Researcher: What surface does this nanobody cover on its target, a DUF1266 domain-containing protein from Streptococcus?

The target: MKDIRSGEANIDDQAVYDDIVHNLIAHYQYTDVELGKIQTLKAWNYDRLVNLLRYAYVAKYISEQEMWTAIDQAIVGAKRHYHNWRQYFAAVLLGRSLGWGGDFESNRIVAMKLLNNPNSIYKQYPF

The starting nanobody: DVQLQASGGGSVQAGGSLRLSCVASQNFSNIKIWGWYRQVPGSQRERVALILEFVIFYAGSVEGRFTISRDNAKNSIYLQMNNLKPEDSAVYYCRAYYRRDYWGQGTQVTVSS

Modelled complex:
């Protein structure tokens, strides 16, 4: 995954990053300070893993206990990189947008699932 | 259509080792779920080992003795089986998920006392 903060991202990646940042501030009450503390976009990799684990349980590749054990471990790993869930979710959106492309509106359904879903699996894990 | 080619089975004395290989016919950099299953005649196929991205699951009966690994460059997974026991005798199948499930043809492992 590219890390725009290293200065190695191309101009298109910077424009996508900036667009997501502006929309998070404008519409989800993030601050520049809060977003400026993001040092890695690995949150997207962790969120993808969490979703794959949920699918694997539903499709009967793993048991419910195996799913929760693995999700617990993924959450522990993610918490080493972030200070709170708001920072984590912003990093998920930024990482997804750079990995898949698109602007904030293209990723709005994903944003709604992460920021506003009262049934989010992450609500079981206080930061 | 994806085909999985499993190999590496054979006969070995208890305490021995075997290494199974499974190669997919297409270069799928995005296969997210790979696994090894085994079946003894008259029983259901059971999960032996599974890789989900970078998370690995083992059946309790093989943990510490078997190791699953993947090589994305060769589009393959492996099962290193150490300290084999007669109870490990079975047909071993590889399984991959890429949009749907695919199963290999199986390879026989026979462990003698």
């Amino acid at each position: 995954m590219k890390d725009i903060r290293s200065g190695e991202a191309n101009i298109d990646d910077q424009a996508v990053y900036d667009d997501i940042v502006h929309n998070l501030i404008a519409h989800y009450q993030y601050t520049d300070v809060e977003l400026g503390k993001i040092q890695t976009l690995k949150a997207w990799n962790y969120d993808r893993l969490v979703n794959l684990l949920r699918y694997a349980y539903v499709a009967k590749y793993i048991s419910e206990q195996e799913m929760w054990t693995a999700i617990d471990q993924a959450i522990v790993g993610a918490k080493r990189h972030y200070h709170n869930w708001r920072q984590y979710f912003a990093a998920v959106l930024l990482g997804r947008s750079l990995g898949w492309g698109g602007d904030f509106e293209s990723n709005r359904i994903v944003a709604m699932k992460l920021l506003n879903n009262p049934n989010s699996i992450y609500k079981q894990y206080p930061f | 259509d994806v085909q999985l080619q499993a190999s590496g089975g054979g006969s070995v004395q208890a305490g021995g080792s075997l290494r199974l290989s499974c190669v997919a016919s297409q270069n799928f950099s995005n296969i997210k779920i790979w696994g090894w299953y085994r079946q003894v005649p008259g029983s259901q196929r059971e999960r032996v080992a599974l890789i989900l991205e970078f998370v690995i699951f083992y059946a309790g009966s093989v943990e510490g003795r078997f190791t699953i690994s993947r090589d994305n460059a060769k589009n393959s997974i492996y099962l290193q089986m150490n300290n084999l026991k007669p109870e490990d005798s079975a047909v071993y199948y590889c399984r991959a998920y890429y949009r749907r499930d695919y199963w290999g043809q199986g390879t026989q492992v026979t462990v003698s006392s």

Modeller: A largely helical patch: target L49, L52, L53, Y55 and the loop residues Y61 and I62, flanked by the charged R48 and E66. Numbering runs sequentially along each chain, not by an antibody scheme. All structures and binding changes here are computed, and none is confirmed by measurement.

Researcher: The starting design is our first reference. In CDR1, binder I33 rests on target L52, Y55 and Y61. What does I33L do to the interaction?

Modeller: It is predicted to loosen it greatly, and no reliable pose emerges. The site may need isoleucine's particular branching.

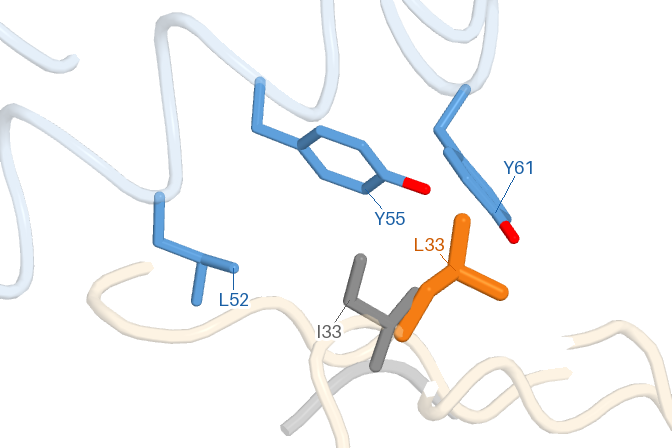
I33L laid onto the earlier pose by target L52, Y55 and Y61, with the old side chain gray, the new orange and the target's residues blue. In every panel, a dashed line is a polar contact in that particular model; the discussion ignores those that don't recur across predictions.

Researcher: Binder K32 touches target L52 and sits near the like charge of R48. Could K32D boost binding?

Modeller: Yes, it likely does. Aspartate keeps the L52 contact and forms a salt bridge with R48, presumably turning repulsion into attraction. This becomes the reference.

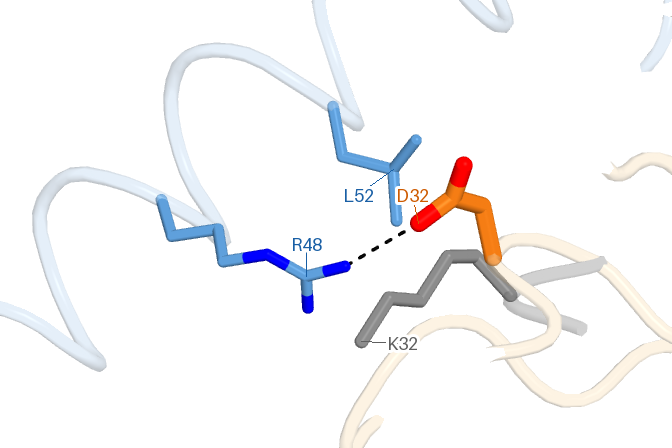
K32D beside target R48 and L52.

Researcher: In CDR2, binder F57 spans target L53, I62, E66 and A70. How would F57L affect complex formation?

Modeller: It is predicted to be disfavoured. Leucine reaches only I62, apparently covering less than the ring. F57 stays.

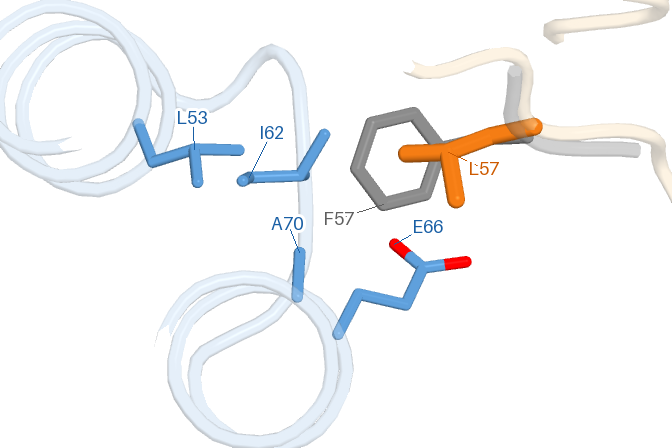
F57L with target L53, I62, E66 and A70.

Researcher: Binder D32 pairs with target R48 and touches L52. Is D32S likely to reinforce the interaction?

Modeller: No, it likely undermines it. Serine keeps L52 but loses the salt bridge, suggesting that the negative charge helps beyond merely removing lysine. D32 stays.

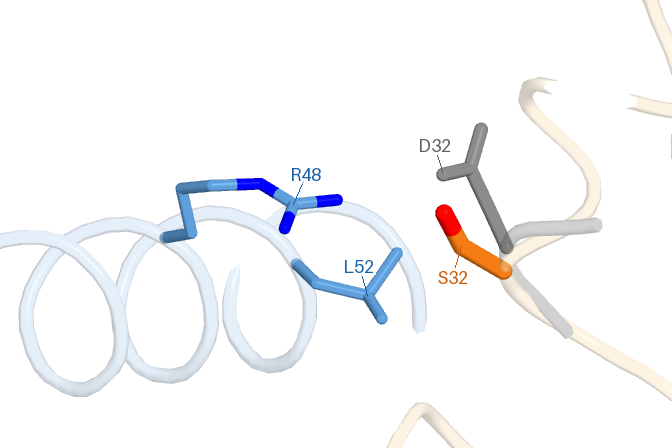
D32S beside target R48 and L52.

Researcher: Binder E53 lies against target R48 and L49, salt-bridging the arginine, while Y97 in CDR3 leans on target Y55. What does E53L+Y97D do?

Modeller: It tightens the modelled interaction, and both swaps enter the reference. Leucine gives up the bridge but still lies against both residues. Aspartate hydrogen-bonds to target Y55 and Y61, while binder D101 loses its bond to Y61. A carboxylate suits tyrosine hydroxyls, but neither swap can be credited alone.

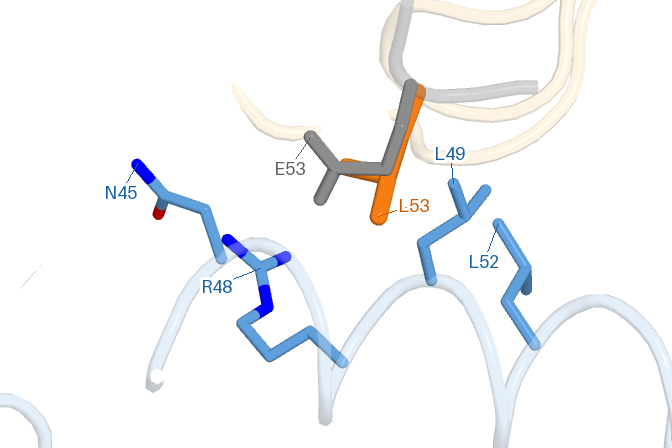
E53L among target N45, R48, L49 and L52.

Researcher: Binder V55, in CDR2, touches target L49. Could V55L improve binding?

Modeller: No, it likely reduces it. Leucine still meets L49, but binder F57 loses target L53 and A70, so the swap may disturb its neighbour. V55 stays.

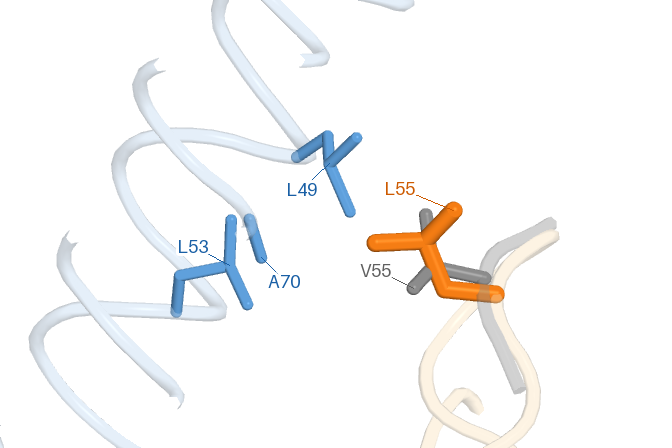
V55L with target L49, L53 and A70.

Researcher: Binder I33 still sits on target L52, Y55 and Y61. What is the forecast for I33P?

Modeller: Complex formation is predicted to be strongly disfavoured. The pose shifts, and proline meets target I75 instead. Its ring restricts the backbone and probably cannot fill isoleucine's place. I33 stays.

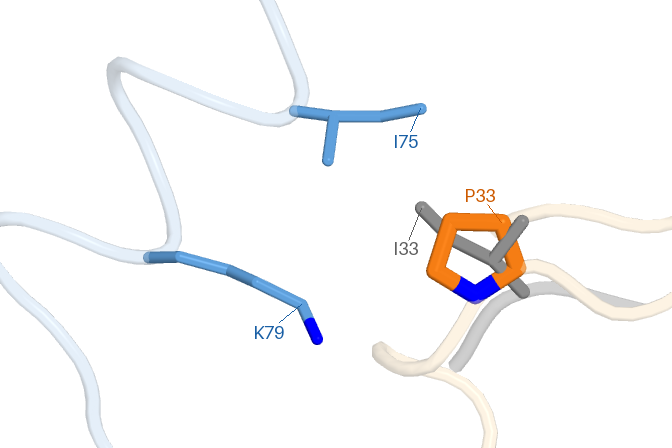
I33P near target I75 and K79, with the old binder laid onto the new pose.

Researcher: Binder D97 nestles against target Y55 and Y61, hydrogen-bonding to both. Would D97N reinforce the interaction?

Modeller: No, it is likely undermined. Asparagine keeps both bonds but loses the packing on Y55, and a neutral amide may accept hydrogen bonds less strongly. D97 stays.

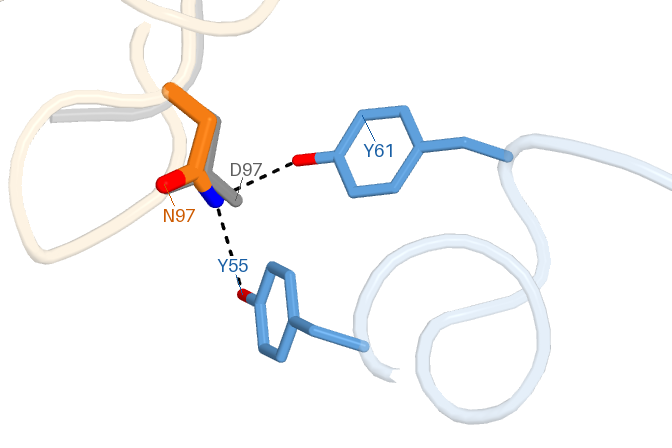
D97N with target Y55 and Y61.

Researcher: Binder R99, in CDR3, has no lasting contact with the target. What does R99G do?

Modeller: Nothing notable; the predicted interaction holds. Glycine makes no lasting contact either, so this side chain seems dispensable. The reference is unchanged.

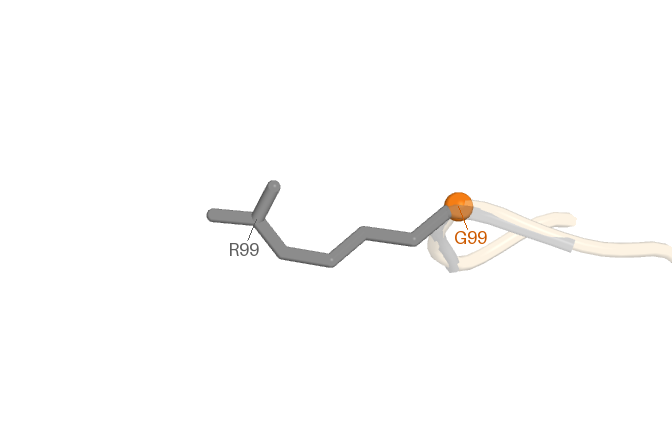
R99G, with no target residue close enough to draw.

Researcher: Binder D101 now only grazes target Y61. Could D101G boost binding?

Modeller: No, binding likely stays level. Glycine also grazes Y61, and binder R95 gains a hydrogen bond to that tyrosine. There was probably little to lose. D101 stays.

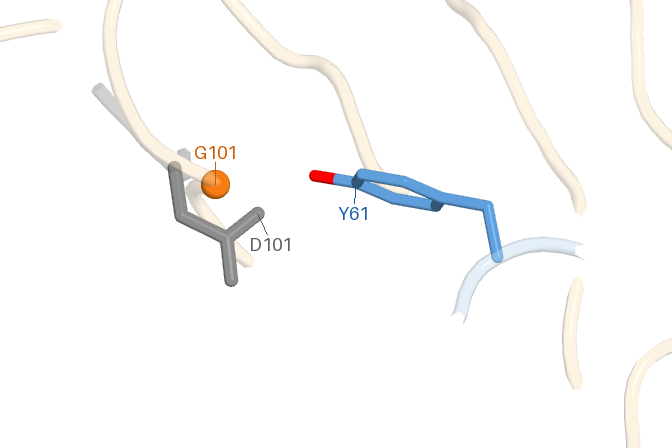
D101G beside target Y61.

Researcher: In the current reference, binder F57 still covers target L53, I62, E66 and A70. What is predicted for F57L in this setting?

Modeller: Complex formation comes out about unaffected, unlike in the earlier round. Leucine touches only E66, and binder L52 trades its contacts for target I62. The contacts don't explain why this is tolerated. F57 stays.

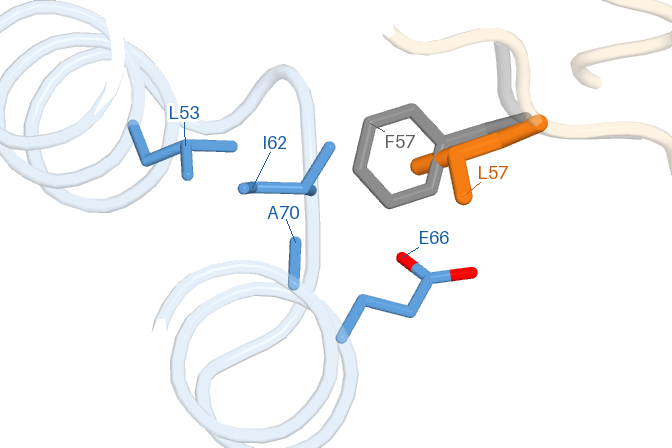
F57L with target L53, I62, E66 and A70.

Researcher: Binder L53 lies against target R48 and L49. Is L53T likely to strengthen the interaction?

Modeller: No, it likely weakens it. Threonine only brushes target L49 and L52, and seems too short and polar to cover this spot. Leucine stays.

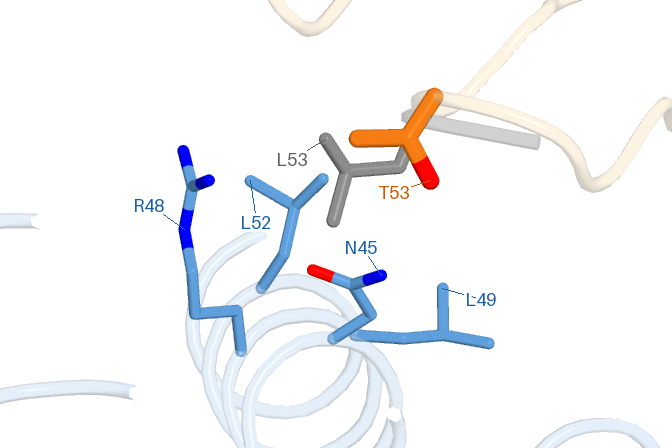
L53T among target N45, R48, L49 and L52.

Researcher: Binder V55 rests on target L49. What does V55R do?

Modeller: The modelled interaction holds about steady. Arginine keeps L49, reaches target A70 and hydrogen-bonds to Q73. Those gains may be offset by the cost of ordering a flexible side chain. V55 stays.

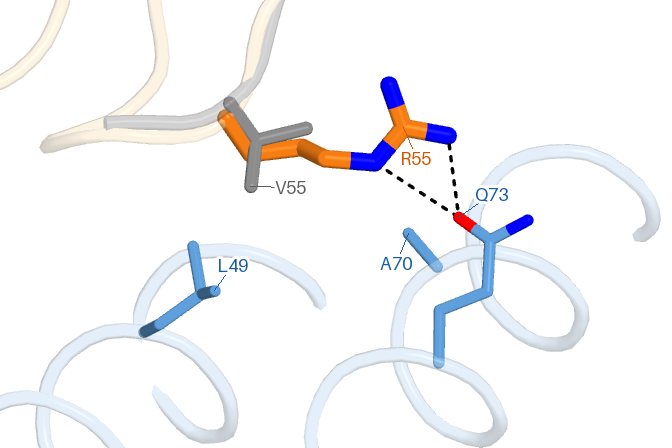
V55R with target L49, A70 and Q73.

Researcher: Binder L50, in CDR2, presses on target Y61, which binder D101 just grazes. Could L50A+D101S boost binding?

Modeller: No, it likely reduces it. Alanine hardly reaches Y61 and serine has no steady contact, though binder Y37 picks up target K60 and Y61. Since glycine at 101 is tolerated, I suspect the lost leucine, but this round cannot separate them. Neither swap is kept.

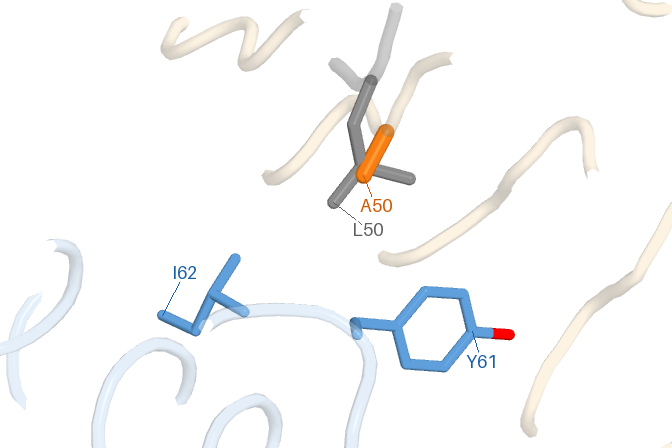
L50A beside target Y61 and I62.

Researcher: Binder D97 bonds to target Y55 and Y61. How would D97Q affect complex formation?

Modeller: It is predicted to be disfavoured. Glutamine touches Y61 but makes neither hydrogen bond. Together with asparagine, that suggests a preference for a short, charged acceptor. D97 stays.

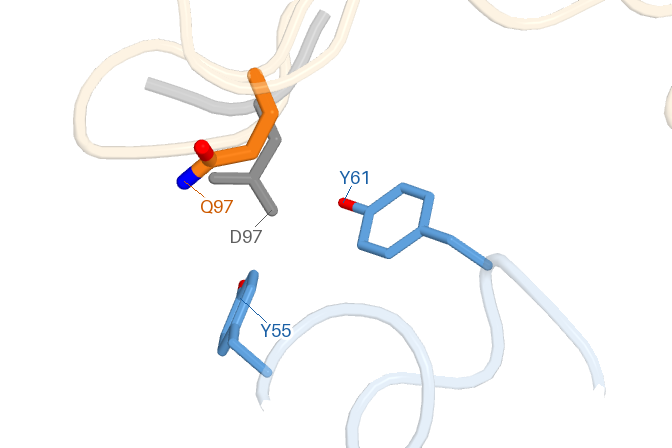
D97Q with target Y55 and Y61.

Researcher: Binder D32 touches target L52, and the binder's own L52, in CDR2, sits on target L52, L53 and A56. Would D32I+L52E reinforce the interaction?

Modeller: No, it is likely undermined severely, with no dependable pose. The pair removes an acid near target R48 and puts one against a hydrophobic patch. Either could be responsible, and neither is kept.

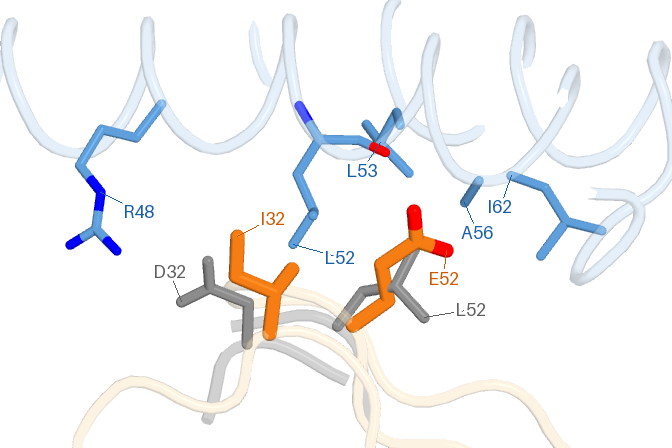
D32I+L52E laid onto the earlier pose by target R48, L52, L53, A56 and I62.

Researcher: From those same contacts of binder L52, with target L52, L53 and A56, what does L52I do?

Modeller: It is predicted to tighten the interaction, and becomes the reference. Isoleucine keeps both target leucines and exchanges A56 for I62, although binder I33 loses target L52. Its branching may fit this hydrophobic patch better.

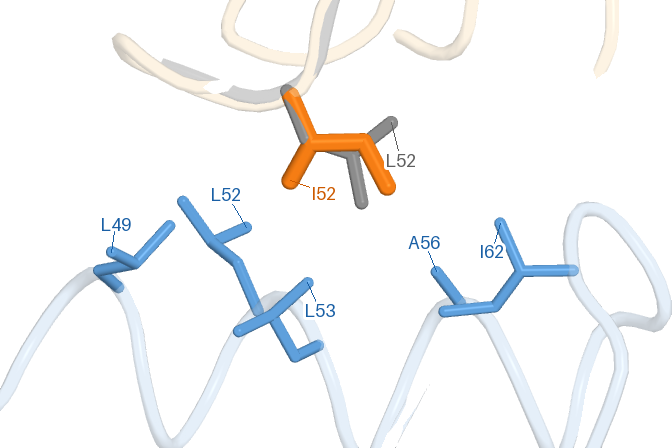
L52I among target L49, L52, L53, A56 and I62.

Researcher: Binder V55 remains on target L49. Could V55M boost binding?

Modeller: No, it likely reduces it sharply. The pose shifts, methionine meets target N51, and binder F57 loses target E66. Size alone cannot explain this, since arginine is tolerated. V55 stays.

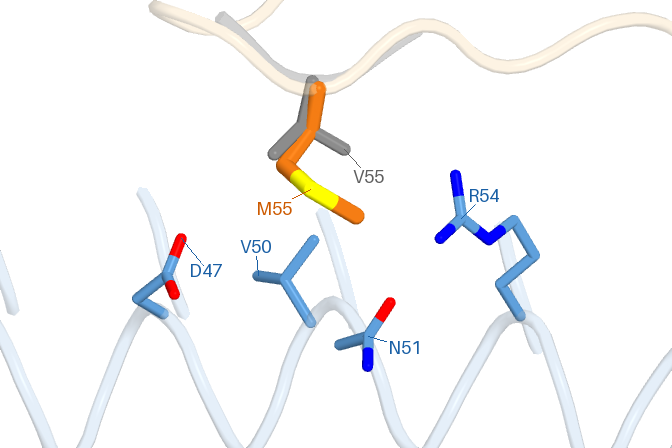
V55M near target D47, V50, N51 and R54, with the old binder laid onto the new pose.

Researcher: Binder F57 lies across target L53, I62, E66 and A70. What do you expect from F57S?

Modeller: Complex formation is predicted to be disfavoured. Serine scarcely touches E66, probably leaving uncovered a surface that leucine can partly fill. F57 stays.

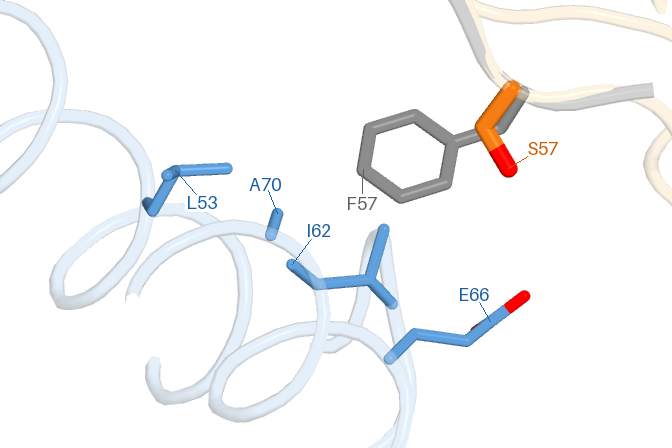
F57S with target L53, I62, E66 and A70.

Researcher: Which design comes out best overall?

Modeller: The one carrying K32D+L52I+E53L+Y97D, predicted to bind far better than the start and with a confidently modelled interface.

Its sequence: DVQLQASGGGSVQAGGSLRLSCVASQNFSNIDIWGWYRQVPGSQRERVALIILFVIFYAGSVEGRFTISRDNAKNSIYLQMNNLKPEDSAVYYCRADYRRDYWGQGTQVTVSS

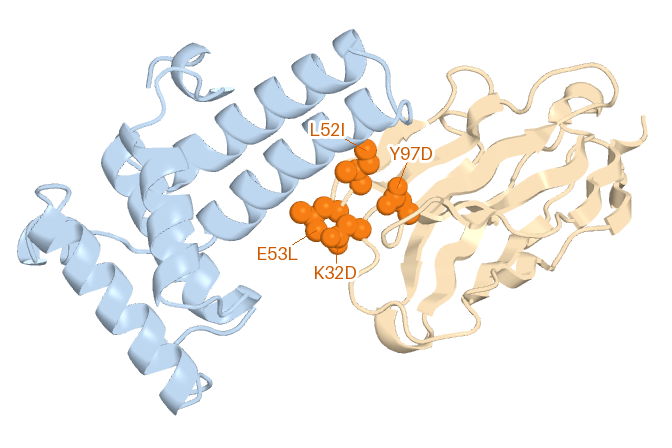
The final complex, target pale blue and binder pale orange, with side chains that differ from the start as orange spheres.

Researcher: So what does this target want from a binder?

Modeller: The predictions favour a hydrophobic centre with two well-placed acids. Binder I52, L53, F54, V55 and F57 cover the patch around target L49, L52, L53 and I62. Binder I33 meets target Y55 and Y61, and L50 also covers Y61. Aspartate at binder 32 pairs with target R48, and aspartate at 97 bonds to both tyrosines. Binder framework residue R47 holds target E66 and the Y61 backbone, though no round tests it.

On the binder, the predictions argue against leucine or proline at 33, lysine or serine at 32, amides at 97, small polar residues at 53 or 57, and leucine or methionine at 55. Shrinking 50 or charging 52 also looks risky, though each appears only in a paired swap. Positions 99 and 101 tolerate glycine and seem to contribute little.